Researcher: The binder covers a surface of strands and loops, bordered by helix, on a phage tail assembly protein from unclassified Richelia.

The target, possibly one domain of that protein, is: MITEFNFILPKGLVDVEGKIHQQGVMRLTTAKDELYVYSYHDIPPNPAYKVFTMLSRVIVRLGELTILTPELLENLFIHDLAYLREFYNRINQQGSTDIPVQCPQCGTNFKQELVLSGES

The starting nanobody is: EVKLVESGGGLVQPGGSLRLSCAASGSNVIFELVGWYRQTPGKQRDLVADITLGGSTFYGDSVKGRFTISRDNTKNTVYLQMNSLKPEDTAVYYCYGRLLYGGPYWGQGTQVTVSS

Modelled complex:
Amino acid sequence: MITEFNFILPKGLVDVEGKIHQQGVMRLTTAKDELYVYSYHDIPPNPAYKVFTMLSRVIVRLGELTILTPELLENLFIHDLAYLREFYNRINQQGSTDIPVQCPQCGTNFKQELVLSGES
Amino acid sequence: EVKLVESGGGLVQPGGSLRLSCAASGSNVIFELVGWYRQTPGKQRDLVADITLGGSTFYGDSVKGRFTISRDNTKNTVYLQMNSLKPEDTAVYYCYGRLLYGGPYWGQGTQVTVSS
Repeated sequence: MITEFNFILPKGLVDVEGKIHQQGVMRLTTAKDELYVYSYHDIPPNPAYKVFTMLSRVIVRLGELTILTPELLENLFIHDLAYLREFYNRINQQGSTDIPVQCPQCGTNFKQELVLSGES
Repeated sequence: EVKLVESGGGLVQPGGSLRLSCAASGSNVIFELVGWYRQTPGKQRDLVADITLGGSTFYGDSVKGRFTISRDNTKNTVYLQMNSLKPEDTAVYYCYGRLLYGGPYWGQGTQVTVSS
């Protein structure tokens, strides 16, 4: 059974030295990861921050970074964060957790992670 | 307590081979990512190669095709086979490991010298 999946970030995470990190590995999420993320760190509750905490646990490698923390992942470009959310959902085979929304100008329906997009 | 202990460094002629080993001491410790960095005086540590628990490997551009990383999870040991060594491979090689909830952990380093 494959439990690790390779990815390449569209833009890349830029570290404090200006190096760009694009290639990484994400593993399948376990129940222990879910318990950790929802039970211990969210004070105050922020659904967007839970995504960073979960990603920091399940991303095994991102470029040459030696430490992956939720705070480091705050530096992701929005495009890369959206990419990682979709990648996470696909490898875990979770159904859509996005909220269906309707474009106020054109009436087109689409899915959006309201907490993470910054576009709402 | 977790320690990483490197072995296998030494002096070798250009074109030669060395095999580095890194053993983790401490019961029941499994690293999600283990690998090797190297450092020359006055420079930052550069990633040489790493390998995940699931077997995904990464190699720095300067060593790709010449070095091979592998791990034995039953012995909690990582290996770096270094072939076609060049003088620019001369450095201190550090074993590196990351746990799910901690780290990074570094070894003390082993010297590799490639010289005629």

What is that surface like?

Modeller: The target's strands present charged Glu4, Arg27 and Arg61 along with hydrophobic Val25 and Val60, and a loop adds Glu64, Thr66 and Ile67. All structures and binding changes here are computed, not measured. Numbering runs sequentially along each chain, without an antibody scheme. Each candidate is compared with the baseline, the best design so far.

Researcher: What does Ser56→Glu + Arg98→Met do in the binder? Ser56 in CDR2 hydrogen-bonds to target Arg61, and Arg98 in CDR3 to the backbone of target Val60.

Modeller: It gives a large predicted loss, with no reliable binding pose. Methionine cannot donate arginine's hydrogen bond, which may matter, but either substitution could be responsible.

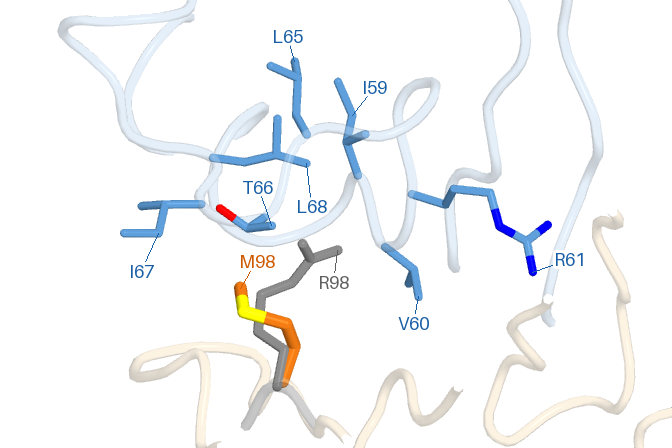
Arg98→Met is overlaid on the earlier pose near target Val60 and Arg61, with the old side chain gray, the new one orange and target residues blue. The close-ups each come from a single predicted structure, whose polar contacts are dashed; the description keeps to bonds found in a majority of the models.

Researcher: Binder Phe58, in CDR2, rests against target Arg61. What about Phe58→Arg?

Modeller: The predicted effect is negative, and the binder's placement becomes uncertain. An aromatic ring can lie favorably against arginine, whereas another positive charge may be repelled.

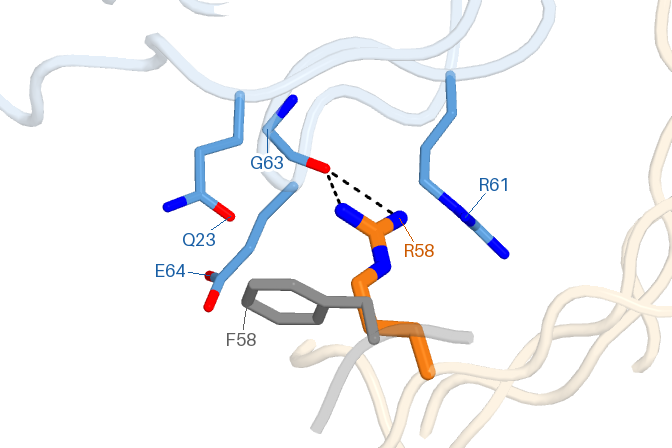
Phe58→Arg is shown with target Gln23, Arg61, Gly63 and Glu64.

Researcher: And Leu100→Lys in CDR3? The leucine only grazes target Arg27 and Arg57.

Modeller: That is a predicted gain, and it becomes the baseline. Lys100 lies against Arg27 despite their like charges, so its long, flexible chain may provide packing that outweighs the repulsion. Binder Glu32 also gains contact with target Val60, and binder Trp106 with target Thr66.

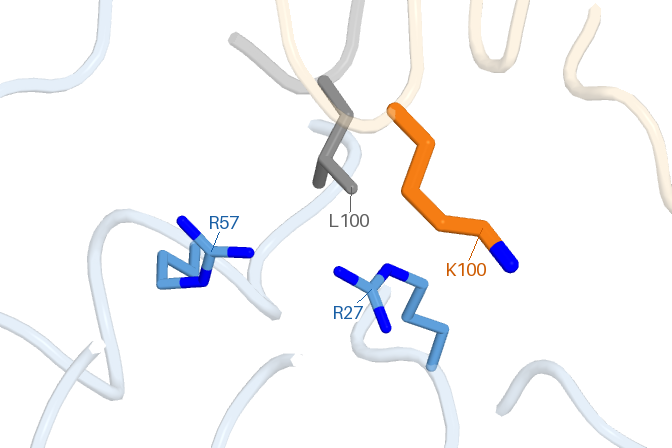
Leu100→Lys is shown with target Arg27 and Arg57.

Researcher: Take Phe58→Met + Arg98→Tyr, replacing the ring on target Arg61 and the donor to target Val60's backbone.

Modeller: The predicted loss is large, and no convincing pose emerges. Losing the flat ring or the flexible donor could each hurt, and this candidate cannot separate them.

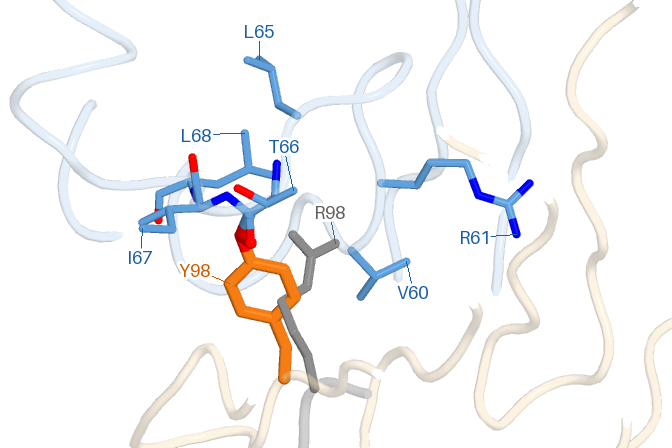
Arg98→Tyr is shown with target Val60, Arg61 and Leu65 through Leu68.

Researcher: How does Arg98→Lys + Pro104→Arg fare? Arg98 bonds to target Val60, and Pro104, also in CDR3, sits against target Ile67.

Modeller: Its predicted effect is positive, so both substitutions enter the baseline. Lys98 keeps the backbone hydrogen bond, and Arg104 still contacts Ile67. Binder Thr52 now meets target Val25, and binder Phe58 reaches target Gln23. The binder may seat better overall, though this comparison credits neither substitution alone.

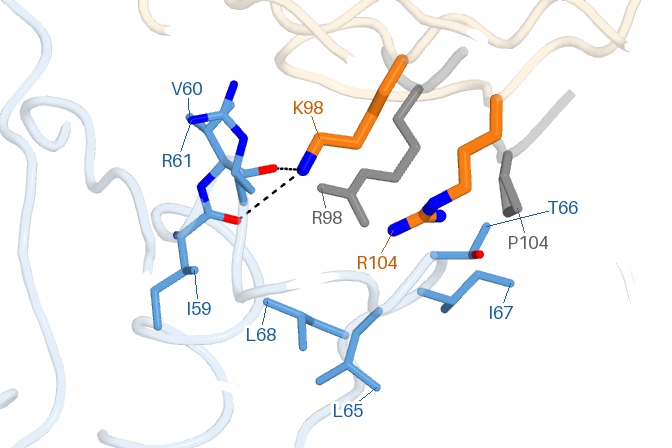
Arg98→Lys + Pro104→Arg is shown with target Ile59 through Arg61 and Leu65 through Leu68.

Researcher: Binder Lys100 lies along target Arg27. What happens with Lys100→Asp?

Modeller: A large predicted loss follows. Despite its opposite charge, aspartate hardly reaches Arg27 or Arg57, probably because it is too short. Binder Tyr101 loses a hydrogen bond to target Thr30, and binder Phe58 loses target Gln23.

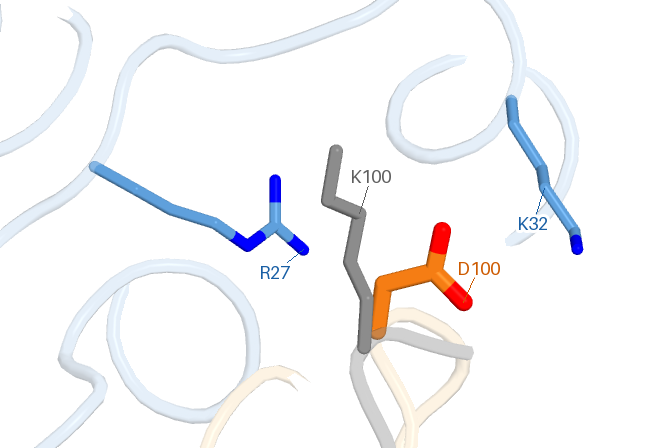
Lys100→Asp is shown with target Arg27 and Lys32.

Researcher: What of Ser56→Lys + Phe58→Ser? In the baseline, Ser56 hydrogen-bonds to target Asn6 and Arg61, while Phe58 covers target Gln23, Arg61, Gly63 and Glu64.

Modeller: The predicted effect is strongly negative, and the pose shifts. Lys56 lies against target Glu4, Asn6 and Val25, keeping its backbone bond to Arg61 but losing serine's side-chain bonds. Ser58 touches only Arg61. Binder Thr52 loses target Val25, and binder Lys98 its bond to target Val60. The new packing apparently cannot replace the hydroxyl and ring together.

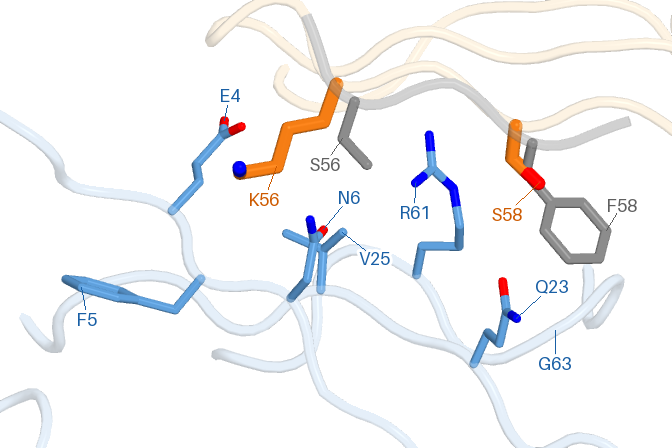
Ser56→Lys + Phe58→Ser is shown with target Glu4, Asn6, Gln23, Val25 and Arg61.

Researcher: Also in CDR2, Asp50 forms a salt bridge with target Arg61, and Leu53 brushes target Glu4. What about Asp50→Met + Leu53→Tyr?

Modeller: This candidate shows a large predicted loss and has no dependable pose. Methionine cannot form the salt bridge, a plausible cause, although the bulky tyrosine may contribute.

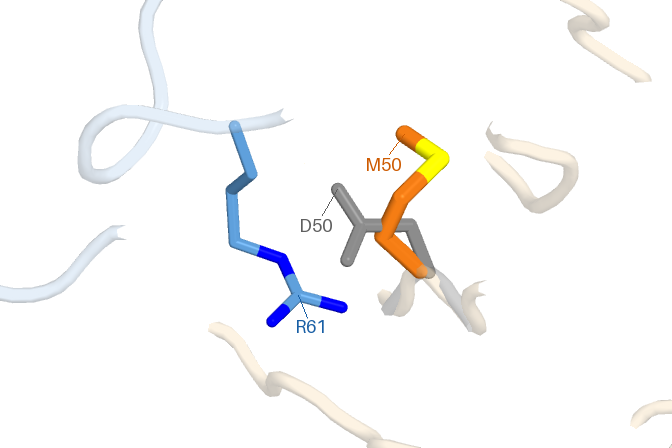
Asp50→Met is overlaid on the earlier pose beside target Arg61.

Researcher: Binder Ile51 makes only glancing contact with target Arg61. Does Ile51→Ser matter?

Modeller: It brings a predicted loss. Serine is equally marginal there, so direct contact does not explain it. However, binder Ser56, Phe58 and Lys98 lose their contacts with target Asn6, Gln23 and Val60, respectively. Isoleucine may support the shape of CDR2 from within.

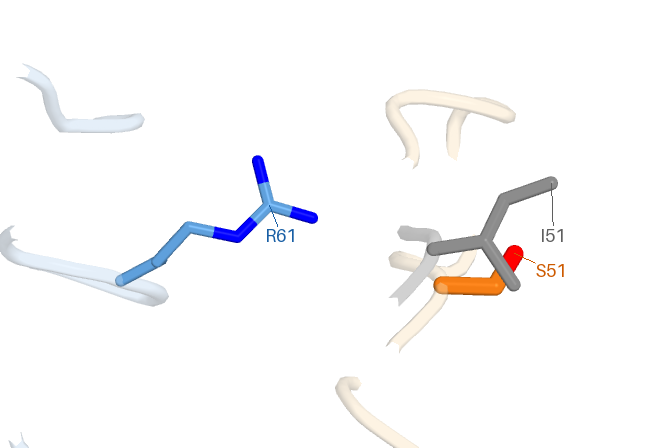
Ile51→Ser is shown with target Arg61.

Researcher: Consider Lys100→Tyr + Tyr101→Arg. Lys100 contacts target Arg27, while Tyr101 hydrogen-bonds to target Thr30 and leans on Thr30 and Lys32.

Modeller: The result is a large predicted loss. Tyr100 packs against Arg27 and Thr30, but Arg101 scarcely meets Lys32, whose charge may repel it. Binder contacts with target Asn6, Gln23 and the Val60 backbone also disappear. Either substitution could be the cause.

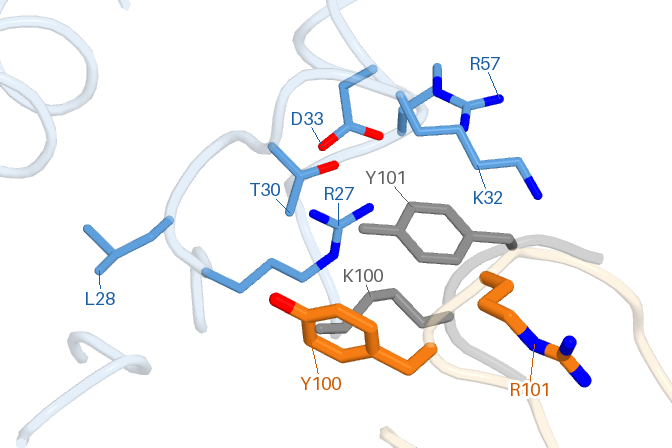
Lys100→Tyr + Tyr101→Arg is shown with target Arg27, Thr30, Lys32 and Arg57.

Researcher: And Lys100→Val alone, at that same contact with target Arg27?

Modeller: Here the predicted effect is strongly negative. Val100 hydrogen-bonds to Arg27 through its backbone, but the packing is gone, as are binder Phe58's contact with target Gln23 and binder Lys98's bond to target Val60. Lysine's advantage over leucine, aspartate and valine suggests that reach matters here.

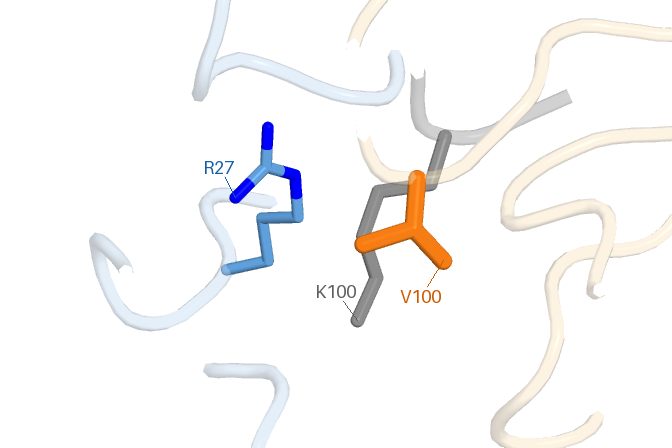
Lys100→Val is shown with target Arg27.

Researcher: Binder Arg104 rests on target Ile67. What does Arg104→Pro, restoring the original residue, do?

Modeller: It produces a predicted loss, so arginine itself helps when Lys98 is present. Proline still contacts Ile67, but binder Thr52 loses target Val25, binder Phe58 loses target Gln23, and binder Ser56 loses its backbone bond to target Arg61. Rigid proline may alter how CDR3 seats the binder.

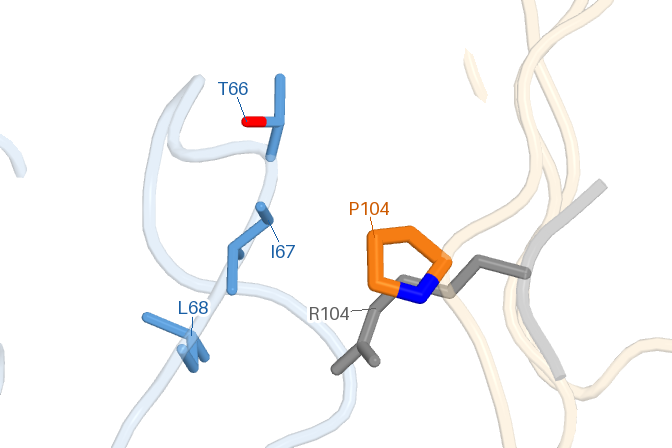
Arg104→Pro is shown with target Thr66, Ile67 and Leu68.

Researcher: What about Leu53→Val + Gly55→Leu in CDR2? Both existing residues merely skim target Glu4.

Modeller: The pair yields a predicted gain and joins the baseline. Val53 remains at the fringe of Glu4, and Leu55 has no consistent target contact. The contacts do not explain the gain, and neither substitution is isolated.

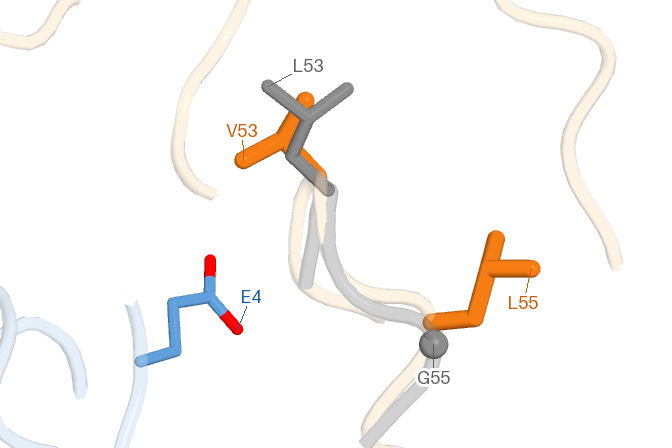
Leu53→Val + Gly55→Leu is shown with target Glu4.

Researcher: How does Asp50→Ser affect the binder, given the aspartate's salt bridge to target Arg61?

Modeller: The predicted effect is negative. Short, neutral serine hardly contacts Arg61. Binder Leu33 now packs against that arginine, but apparently cannot make up for the charge pair.

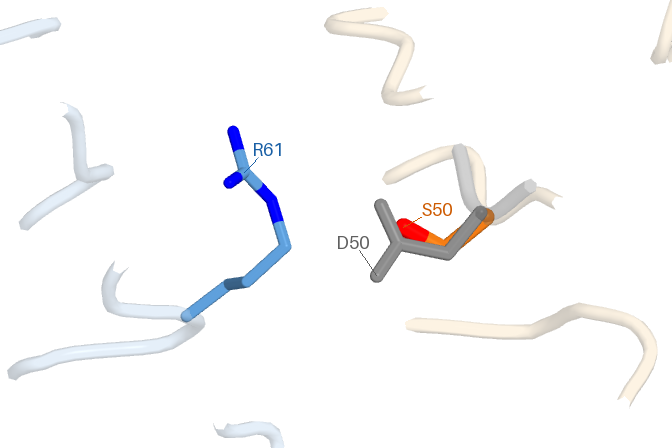
Asp50→Ser is shown with target Arg61.

Researcher: And Asn28→Ser + Asp50→Ser? Asn28 in CDR1 has no lasting target contact, while Asp50 pairs with target Arg61.

Modeller: Again there is a predicted loss. Ser28 stays clear of the target, Ser50 only grazes Arg61, and binder Leu33 contacts that arginine. Since Asp50→Ser alone behaves similarly, the missing salt bridge is the likely cause.

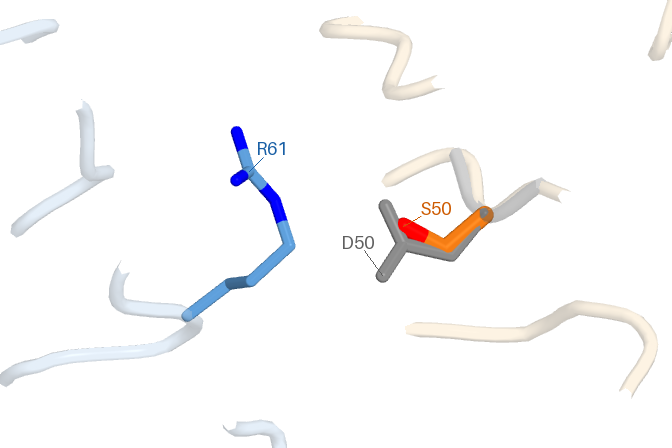
Asp50→Ser is shown beside target Arg61.

Researcher: What does Asn28→Ser + Val29→Ser do? Neither CDR1 residue steadily touches the target.

Modeller: The predicted effect is neutral, and the baseline stands. Both serines also lack steady contacts, which probably explains the tolerance.

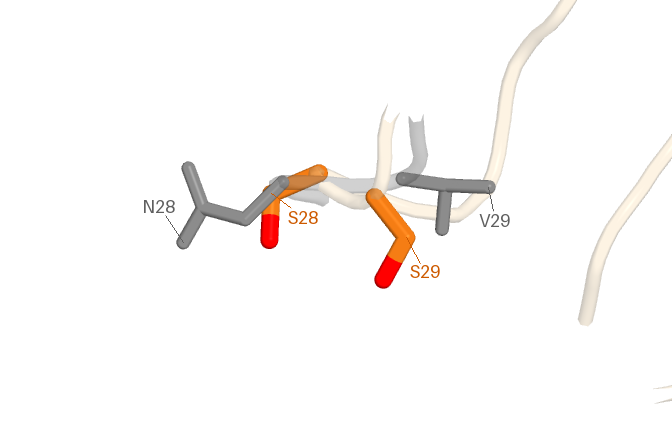
Asn28→Ser + Val29→Ser is shown with no target residue near enough to draw.

Researcher: Which design comes out best overall?

Modeller: The one carrying Leu53→Val + Gly55→Leu + Arg98→Lys + Leu100→Lys + Pro104→Arg. It shows a large predicted gain over the start, with a confidently modelled interface.

Its sequence is: EVKLVESGGGLVQPGGSLRLSCAASGSNVIFELVGWYRQTPGKQRDLVADITVGLSTFYGDSVKGRFTISRDNTKNTVYLQMNSLKPEDTAVYYCYGKLKYGGRYWGQGTQVTVSS

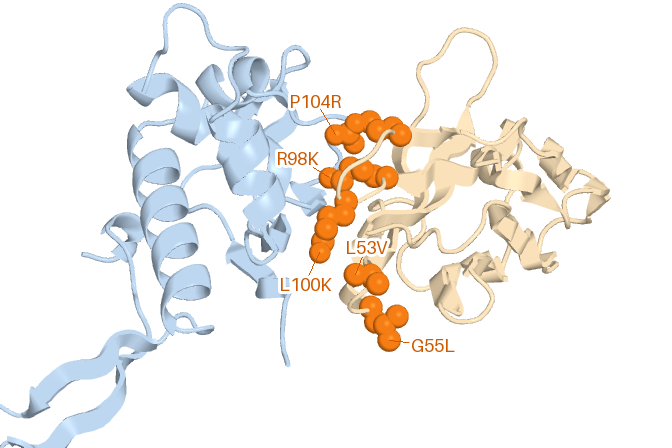
The final complex shows the target in pale blue, the binder in pale orange and side chains differing from the start as orange spheres.

Researcher: What does this target want from a binder?

Modeller: The predictions favor surrounding target Arg61 with an acid at binder position 50, a small hydrogen-bonding residue at 56 and an aromatic ring at 58, with hydrophobic Ile51 alongside. The evidence is direct for 50, 51 and 58, while 56 changes only in pairs.

In CDR3, they favor a flexible donor at 98 for target Val60's backbone, a long lysine at 100 along target Arg27, and arginine at 104, which contacts target Ile67 and bonds to Thr66's backbone. Tyrosine at 101 suits target Thr30 and Lys32, though its role is not isolated. Val53 and Leu55 are favored as a pair.

The modelled interface also pairs binder Glu32 with target Arg27, binder Thr52 and Gly54 with target Glu4, and binder Tyr37 and Tyr96 with target Thr66, all untested by substitution. Binder positions 28 and 29 tolerate serine.

The predictions disfavor removing the acid at 50, serine at 51, arginine at 58, short side chains at 100 and proline at 104. They also caution against choosing by charge alone, since beside target Arg27 a lysine that reaches it fares better than an aspartate that falls short.